Researcher: The target is a K Homology (KH) domain-containing protein from the goat grass Aegilops tauschii, and the binder is an antibody Fv, a VH paired with a VL. Residues are counted straight along each chain, not by an antibody numbering scheme.
Target: VETVQPGTPVRSPANNDAQESHTIGVADEHIGAVVGRAGRNITEIIQQASGTRIKISDRGDFIPGTSDRKVTITGTSEAIQAAEAMIMQRVTASQER
Starting Fv: VH: QVQLVQSGAEVKKPGSSVKVSCKASGGTISGSVISWVRQAPGQGLEWMGWIIPSFGVTNYAQKFQGRVIITADESSNTAYMELNSLKSEDTAVYYCAKMERSDDDDPLDSYDIAYGIWGQGTMVTVSS VL: DIVLTQTPLSLPVSLGDQASISCRSSQSLLDSDGNTYLHWYLQKPGQSPKLLIYKASNRYSGVPDRFSGSGSGTDFTLKISRVEAEDLGVYFCSQDFDLSKITFGAGTKLELK

This is the structural model for those sequences.
Amino acid sequence: VETVQPGTPVRSPANNDAQESHTIGVADEHIGAVVGRAGRNITEIIQQASGTRIKISDRGDFIPGTSDRKVTITGTSEAIQAAEAMIMQRVTASQER
Amino acid sequence: QVQLVQSGAEVKKPGSSVKVSCKASGGTISGSVISWVRQAPGQGLEWMGWIIPSFGVTNYAQKFQGRVIITADESSNTAYMELNSLKSEDTAVYYCAKMERSDDDDPLDSYDIAYGIWGQGTMVTVSS
Amino acid sequence: DIVLTQTPLSLPVSLGDQASISCRSSQSLLDSDGNTYLHWYLQKPGQSPKLLIYKASNRYSGVPDRFSGSGSGTDFTLKISRVEAEDLGVYFCSQDFDLSKITFGAGTKLELK
Repeated sequence: VETVQPGTPVRSPANNDAQESHTIGVADEHIGAVVGRAGRNITEIIQQASGTRIKISDRGDFIPGTSDRKVTITGTSEAIQAAEAMIMQRVTASQER
Repeated sequence: QVQLVQSGAEVKKPGSSVKVSCKASGGTISGSVISWVRQAPGQGLEWMGWIIPSFGVTNYAQKFQGRVIITADESSNTAYMELNSLKSEDTAVYYCAKMERSDDDDPLDSYDIAYGIWGQGTMVTVSS
Repeated sequence: DIVLTQTPLSLPVSLGDQASISCRSSQSLLDSDGNTYLHWYLQKPGQSPKLLIYKASNRYSGVPDRFSGSGSGTDFTLKISRVEAEDLGVYFCSQDFDLSKITFGAGTKLELK
């Protein structure tokens, strides 16, 4: 799995603390496994990773030089690490099919 | 119950674009998947792509990659399909369809059904 | 791409007949979650498709029990025990096992003799 540099840290004036963004690359062929049917897998990830926000780039908006979609995770550092781990677990399971 | 109402028929010239809307009433476009499917006169059904509105995640059929843009606006409860560089072969009825789940409000504790809710279809005619 | 082959393409019937429509998939539609992602739709003349059977054998809400679906892996059948006039139209099988490419069979037209 190809990792891109973290996105711009998110700073919130009153209601959010220590919000950051991190972008990883996921091969286009495995995005379906990350998202799951009707978003089931990505919804589970968000709930277990303490309410992170996850955005996935459109098809055709790949990390330069690859066929990887950009997956941007926003939240606290700990939530981002948890979400990334769960995403990569889904990618690994999809590769074994 | 939940209904999908599509925008009206359109007549287009080759090389132009069309944007078809699909508005939900009696329920939301969120919480599941909206697919776009077309049917040329006298022909079968052809899937074009889907969107998961809650995340903005799209997936397009290879045939339409680069020509189709599927979007959703949760605040207006409306999904859109835009098809660019129209050709006469794009003459078809365009449908939106919503994936049904046993409980759209609780995706982790529900089971998926299939596309049970379809719009009425939008005829797009491409002629010179 | 997963190819769905329907037979027959045209099925002439008399009202009250039993009808049987086949859908064969180029690969298994049984997913690791235990579900089989093969669905059946009916499109009546001038109407949108309507879901009849989902996940091979489950009747959708409001679908009469004269409709049944069966099959395993790659071979699927839709049966109508007694055809009624409202059943006439084109039947499509569809798969969403492959989330990157949803496909449909070519359709089977159920029509009066």
How does this starting design sit?

Modeller: Across a target patch that mixes greasy and charged residues. In the model, VH F55 packs on target I42 and I46, while VH V57 covers V35 and I56. VH V33, I52 and R101 lie against A38, and VH D112 forms a salt bridge with R40. VH L108 packs on R40, T43, E44 and Q47. On the other chain, VL Y37 and L99 pack on target R37, and the backbones of VL D96 and F97 hydrogen-bond to it. All of this, structures and binding outcomes alike, is computed; none of it has been measured.

Researcher: That design is the reference, then. Take VH L108→N in CDR-H3 plus VL Y37→D in CDR-L1. Should this mutant bind worse than the reference?

Modeller: Yes, far worse, by prediction, so the reference stays. L108 gives up a greasy side chain that packs on target R40, T43, E44 and Q47. Y37 gives up a ring that packs on and hydrogen-bonds to R37. The model finds no dependable placement for the mutant, so its new contacts can't be read. Losing the aromatic ring beside R37 may contribute, but the two swaps aren't separated.

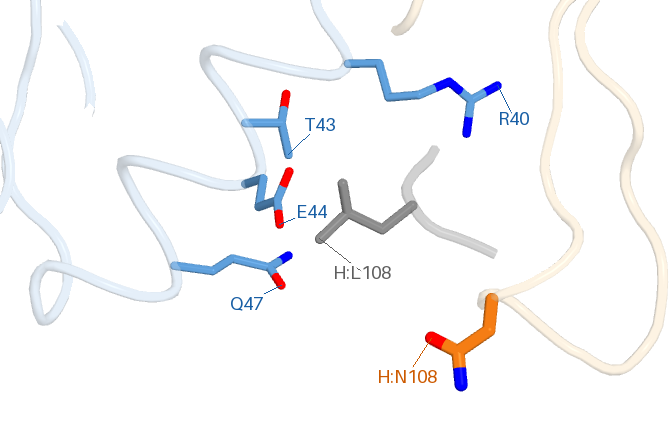
VH L108→N laid onto the earlier design's pose, with the old side chain gray, the new one orange and target R40, T43, E44 and Q47 blue. Only one of the repeated predictions is pictured each time, with dashes for its possible hydrogen bonds; the text goes by what most predictions agree on, which may be fewer bonds.

Researcher: Would VH F55→Y, in CDR-H2, hurt how the binder sticks?

Modeller: No, likely no real effect, so the reference is unchanged. Y55 still packs on target I42 and I46, and adds a hydrogen bond to T43. Nearby, VH I52 now touches V35. Keeping the aromatic ring probably preserves most of what F55 does, and the extra polar contact brings no predicted gain.

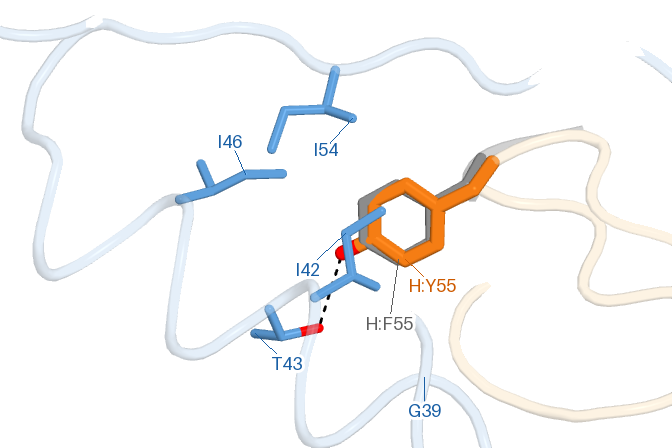
VH F55→Y beside target G39, I42, T43, I46 and I54.

Researcher: Would VH R101→H in CDR-H3 plus VL D96→S in CDR-L3 count as affinity-maturing?

Modeller: No, the pair is predicted to erode affinity severely, and the reference stands. In the reference, R101 hydrogen-bonds to the backbone of target A38 and packs on it, despite having the like-charged R40 close by. VL D96 offers R37 a backbone hydrogen bond. The mutant again has no trustworthy pose to compare. D96→S also removes a negative charge near positive R37, which may matter, though the blame can't be divided.

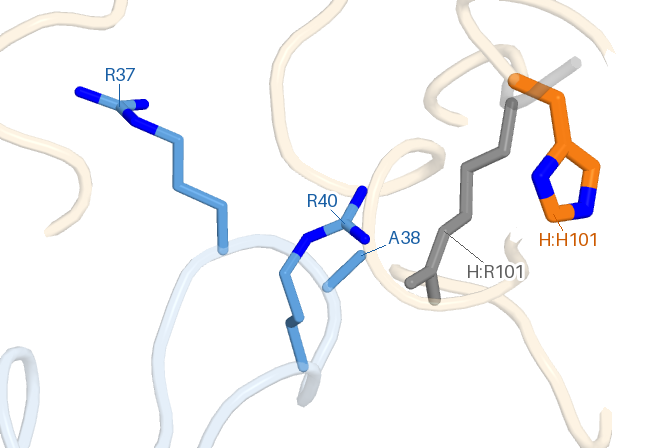
VH R101→H laid onto the earlier design's pose, near target R37, A38 and R40.

Researcher: If we make VH L108→V plus VL L99→I, do we lose affinity?

Modeller: No, predicted affinity is about the same, and we keep the reference. V108 still packs on target T43, E44 and Q47 but lets go of R40. I99, in CDR-L3, still packs on R37 as L99 does. Both swaps exchange one greasy side chain for another, which probably explains how little changes.

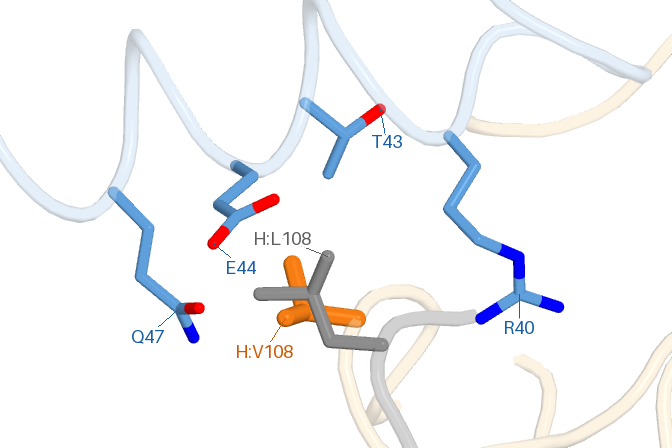
VH L108→V beside target R40, T43, E44 and Q47.

Researcher: Verdict on VL L99→F?

Modeller: Beneficial, with a large predicted gain, so this mutant becomes the reference. L99 packs on target R37 alone; F99 packs on both R37 and A38. The larger, aromatic side chain plausibly covers more of the target here. Elsewhere, the VH S54 backbone now hydrogen-bonds to K55, VH F55 pairs backbone to backbone with I56, and framework residue VH E74 forms a salt bridge with K55. In exchange, VH R101 no longer packs on A38, nor VH L108 on R40.

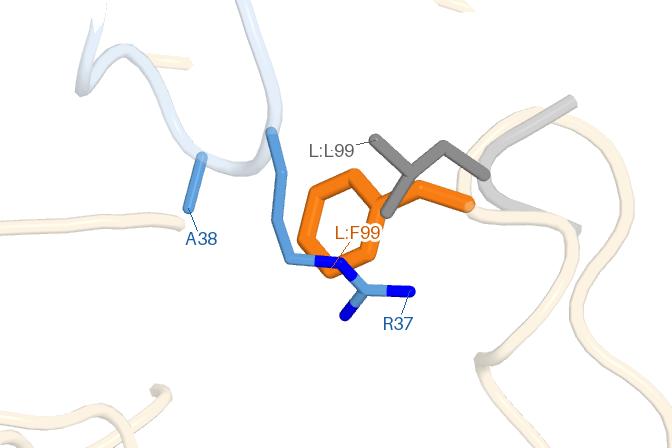
VL L99→F beside target R37 and A38, with the old binder laid onto the new pose.

Researcher: Now two CDR-H2 swaps, VH S54→A plus T58→L. Would they leave the binder binding any differently?

Modeller: Yes, more strongly, by prediction, and the pair is carried forward into the reference. The contacts don't say why. A54 keeps the backbone hydrogen bond to target K55, which never depended on the serine side chain. At VH position 58, both T and L make only a slight contact with target D58. Neither swap can be credited alone.

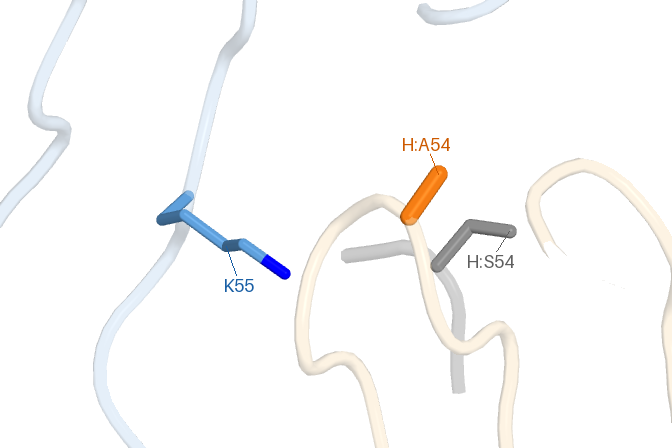
VH S54→A beside target K55.

Researcher: Should VH V33→Y in CDR-H1 plus M99→I in CDR-H3 bind worse than the reference?

Modeller: Yes, far worse in the prediction, so both are dropped. V33 and M99 both pack on target A38. Y33 still does, but I99 has no lasting contact with the target. The backbone hydrogen bond from VH P53 to K55 disappears too, as does VH P107's packing on T43 and Q47. Losing M99's greasy contact may be part of the problem, though Y33 arrives at the same time.

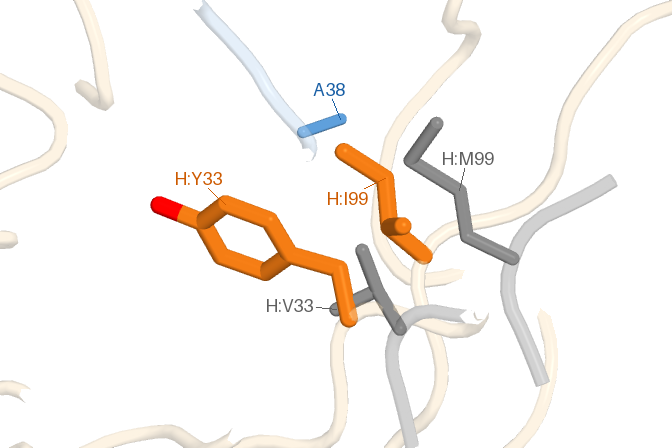
VH V33→Y and M99→I beside target A38.

Researcher: Would VL D96→E hurt?

Modeller: No, there is likely no real effect, and the reference stays as it is. D96 now holds target R37 through both a backbone hydrogen bond and a salt bridge. E96 keeps the backbone bond, but the salt bridge no longer shows. The swap does keep a negative charge near R37, which may be why so little changes.

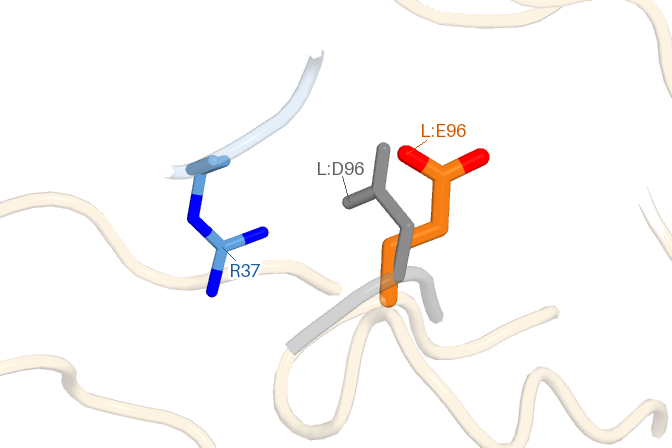
VL D96→E beside target R37.

Researcher: Would VH V33→N plus L108→F be affinity-maturing?

Modeller: No, it is expected to erode affinity badly, so the reference holds. N33 still packs on target A38. F108 leaves E44 and Q47 and packs on Q48 instead. Three other contacts vanish: VH R101's hydrogen bond to the A38 backbone, VH P107's packing on T43, and VL Y37's hydrogen bond to R37. The bulky ring at 108 may fit poorly, but N33 could share the blame.

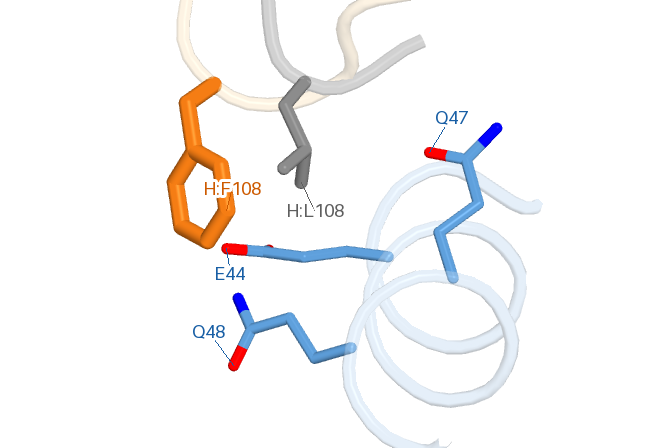
VH L108→F beside target E44, Q47 and Q48.

Researcher: If we make VH V33→I plus M99→L, do we lose affinity?

Modeller: Yes, predicted affinity falls a long way, and the reference survives. Both swaps look mild, since every side chain involved is greasy. I33 still packs on target A38, but L99 only grazes it where M99 packs. VH L58 gains packing on D58 and VH L108 on T43, while VH P107 loses Q47 and VL F99 loses R37. The weaker contact at 99 may contribute; the pair doesn't show which swap matters more.

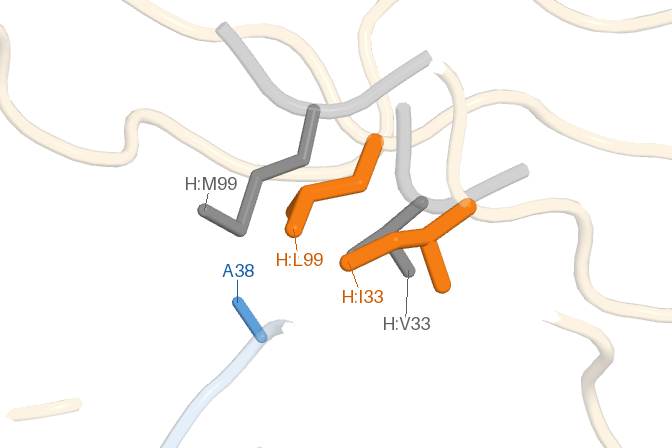
VH V33→I and M99→L beside target A38.

Researcher: Verdict on VL D96→Y?

Modeller: Detrimental, and by a large predicted margin; D96 remains. Y96 keeps the backbone hydrogen bond to target R37 and packs on it, but the salt bridge is gone. VL D31 forms a new salt bridge with R37, while VL Y37 loses its hydrogen bond there. This is a single swap, so the loss belongs to it. Replacing an acid with a neutral ring next to a positive residue is a likely reason.

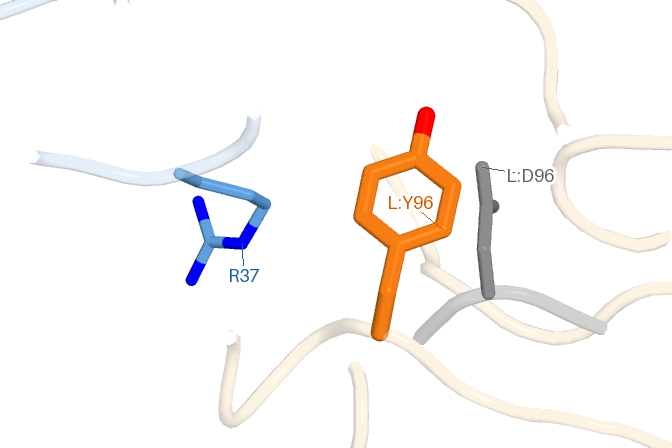
VL D96→Y beside target R37.

Researcher: Would VL Y37→E plus F99→Y leave the binding any different?

Modeller: Yes, much weaker, as modelled, so neither is kept. E37 packs on target R37 and gains a salt bridge with it, in place of Y37's hydrogen bond. Y99 hydrogen-bonds to the G32 backbone and packs on G32, G36 and R37, but leaves A38. VH M99, D112 and I113 pick up new contacts with R37 or A38. Against that, VH E74 loses its salt bridge with K55, VH P107 its packing on Q47, and VL D96 its backbone bond to R37. The added charge pairing evidently doesn't make up for the rest.

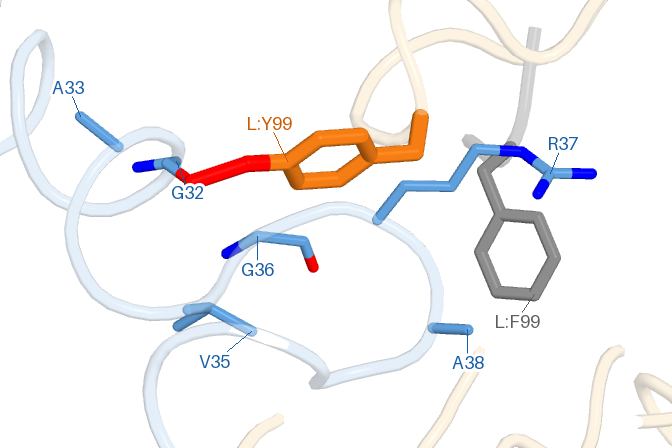
VL F99→Y beside target G32, A33, V35, G36, R37 and A38.

Researcher: Should VH V57→S in CDR-H2 plus VL Y37→E bind worse than the reference?

Modeller: Yes, plainly worse, by prediction, and the reference is retained. V57 packs on target V35 and I56; S57 keeps only V35. E37 again packs on R37 and forms a salt bridge with it. VH L58 gains packing on D58, while VH M99 loses A38 and VH P107 loses Q47. A small polar serine probably suits this greasy spot less well, though Y37→E may also cost something.

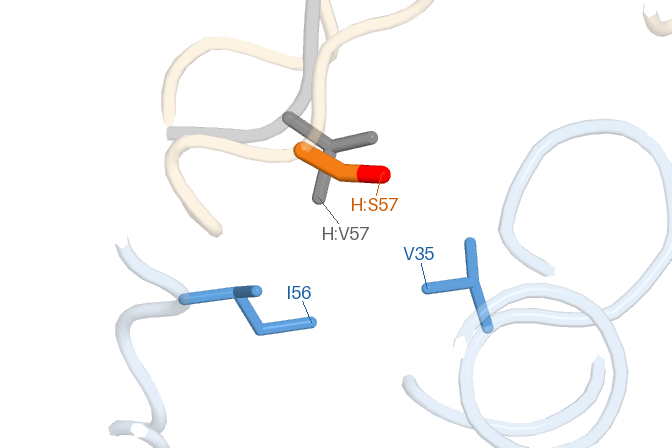
VH V57→S beside target V35 and I56.

Researcher: Would VH F55→S hurt?

Modeller: Yes, it's predicted to hurt, so F55 stays. S55 still touches target I42 and keeps the backbone pairing with I56, but I46 is lost. VL F99 also stops packing on R37. With only one swap made, the loss can be assigned to it: serine is probably too small and too polar to replace the ring against those isoleucines.

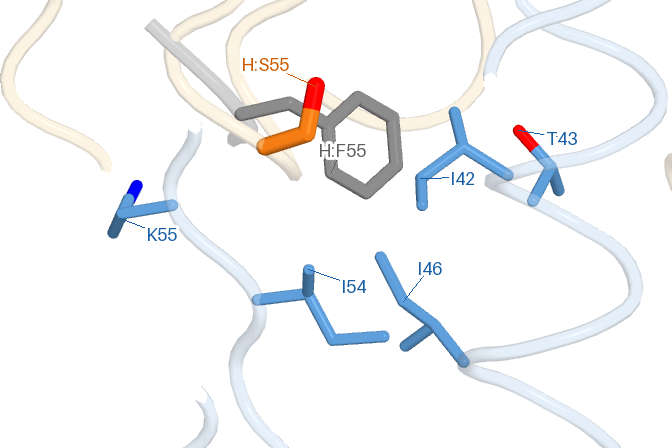
VH F55→S beside target I42, T43, I46, I54 and K55.

Researcher: Would VH I52→H plus L108→Y count as affinity-maturing?

Modeller: No, it should erode affinity heavily, and the reference doesn't move. H52 makes the same faint contact with target A38 and G39 as I52. Y108 holds nothing steadily, where L108 packs on E44 and Q47. VH M99 and R101 lose their contacts with A38, and R101 no longer sits near R40. A new salt bridge from VL D33 to R40 doesn't rescue the mutant. A large ring at 108 may be hard to accommodate, but I52→H is not ruled out.

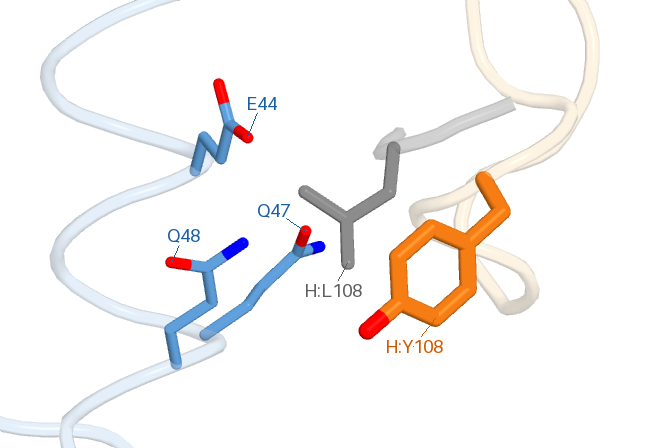
VH L108→Y beside target E44, Q47 and Q48.

Researcher: If we make VH G31→L in CDR-H1 plus L108→D, do we lose affinity?

Modeller: No, we gain some, by prediction, and this mutant becomes the reference. L31 adds only a light touch on target T43 and I46, where G31 has no steady contact. D108 gives up L108's packing on E44 and Q47 and gains no lasting contact in return. The contacts therefore don't explain the improvement, and the pair leaves the credit unassigned.

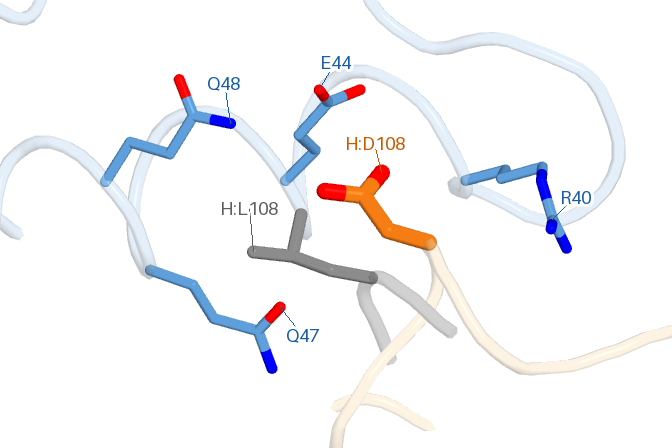
VH L108→D beside target R40, E44, Q47 and Q48.

Researcher: So which design is best overall?

Modeller: That last one. It carries VL L99→F and VH S54→A, T58→L, G31→L and L108→D, and is predicted to bind far better than the starting Fv.
Final Fv: VH: QVQLVQSGAEVKKPGSSVKVSCKASGGTISLSVISWVRQAPGQGLEWMGWIIPAFGVLNYAQKFQGRVIITADESSNTAYMELNSLKSEDTAVYYCAKMERSDDDDPDDSYDIAYGIWGQGTMVTVSS VL: DIVLTQTPLSLPVSLGDQASISCRSSQSLLDSDGNTYLHWYLQKPGQSPKLLIYKASNRYSGVPDRFSGSGSGTDFTLKISRVEAEDLGVYFCSQDFDFSKITFGAGTKLELK

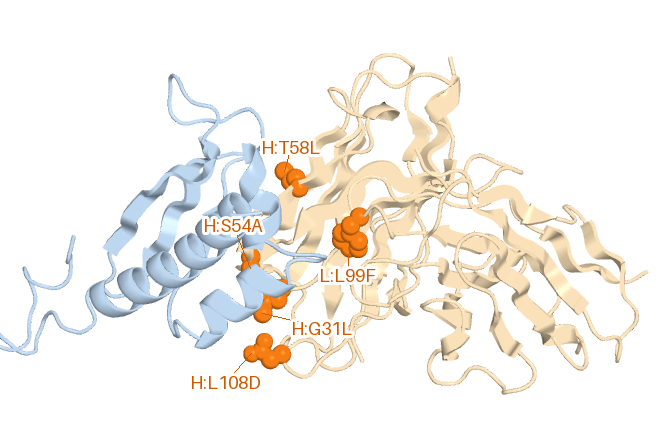
The whole final complex, target pale blue and binder pale orange, with side chains that differ from the start as orange spheres.

Researcher: What does this target want from a binder?

Modeller: The predictions favor a greasy core with charges placed around it. VH 55 wants an aromatic ring over target I42 and I46: F and Y come out alike, and S is worse. VH V57 covers V35 and I56, and a small polar replacement looks unwise, though it was tried only alongside another swap.

Around target R37, favor an acid at VL 96, where D and E score alike and Y alone is far worse. Favor F at VL 99, the clearest single gain. Keep Y at VL 37, since every mutant with an acid there does worse, always with a second swap present.

Near A38, leave VH V33 and M99 alone. Even mild changes there go badly, but they were never tested apart. VH R101 also deserves caution, on the evidence of one paired swap.

At the edge, the backbones of VH P53 and A54 and the side chain of VH E74 hold K55. VH 108 looks flexible: V is tolerated and D belongs to an improved pair, while mutants with F or Y there fare badly. The aim is to fill the greasy patch, answer R37 with an acid and an aromatic ring, and avoid bulk at VH 108.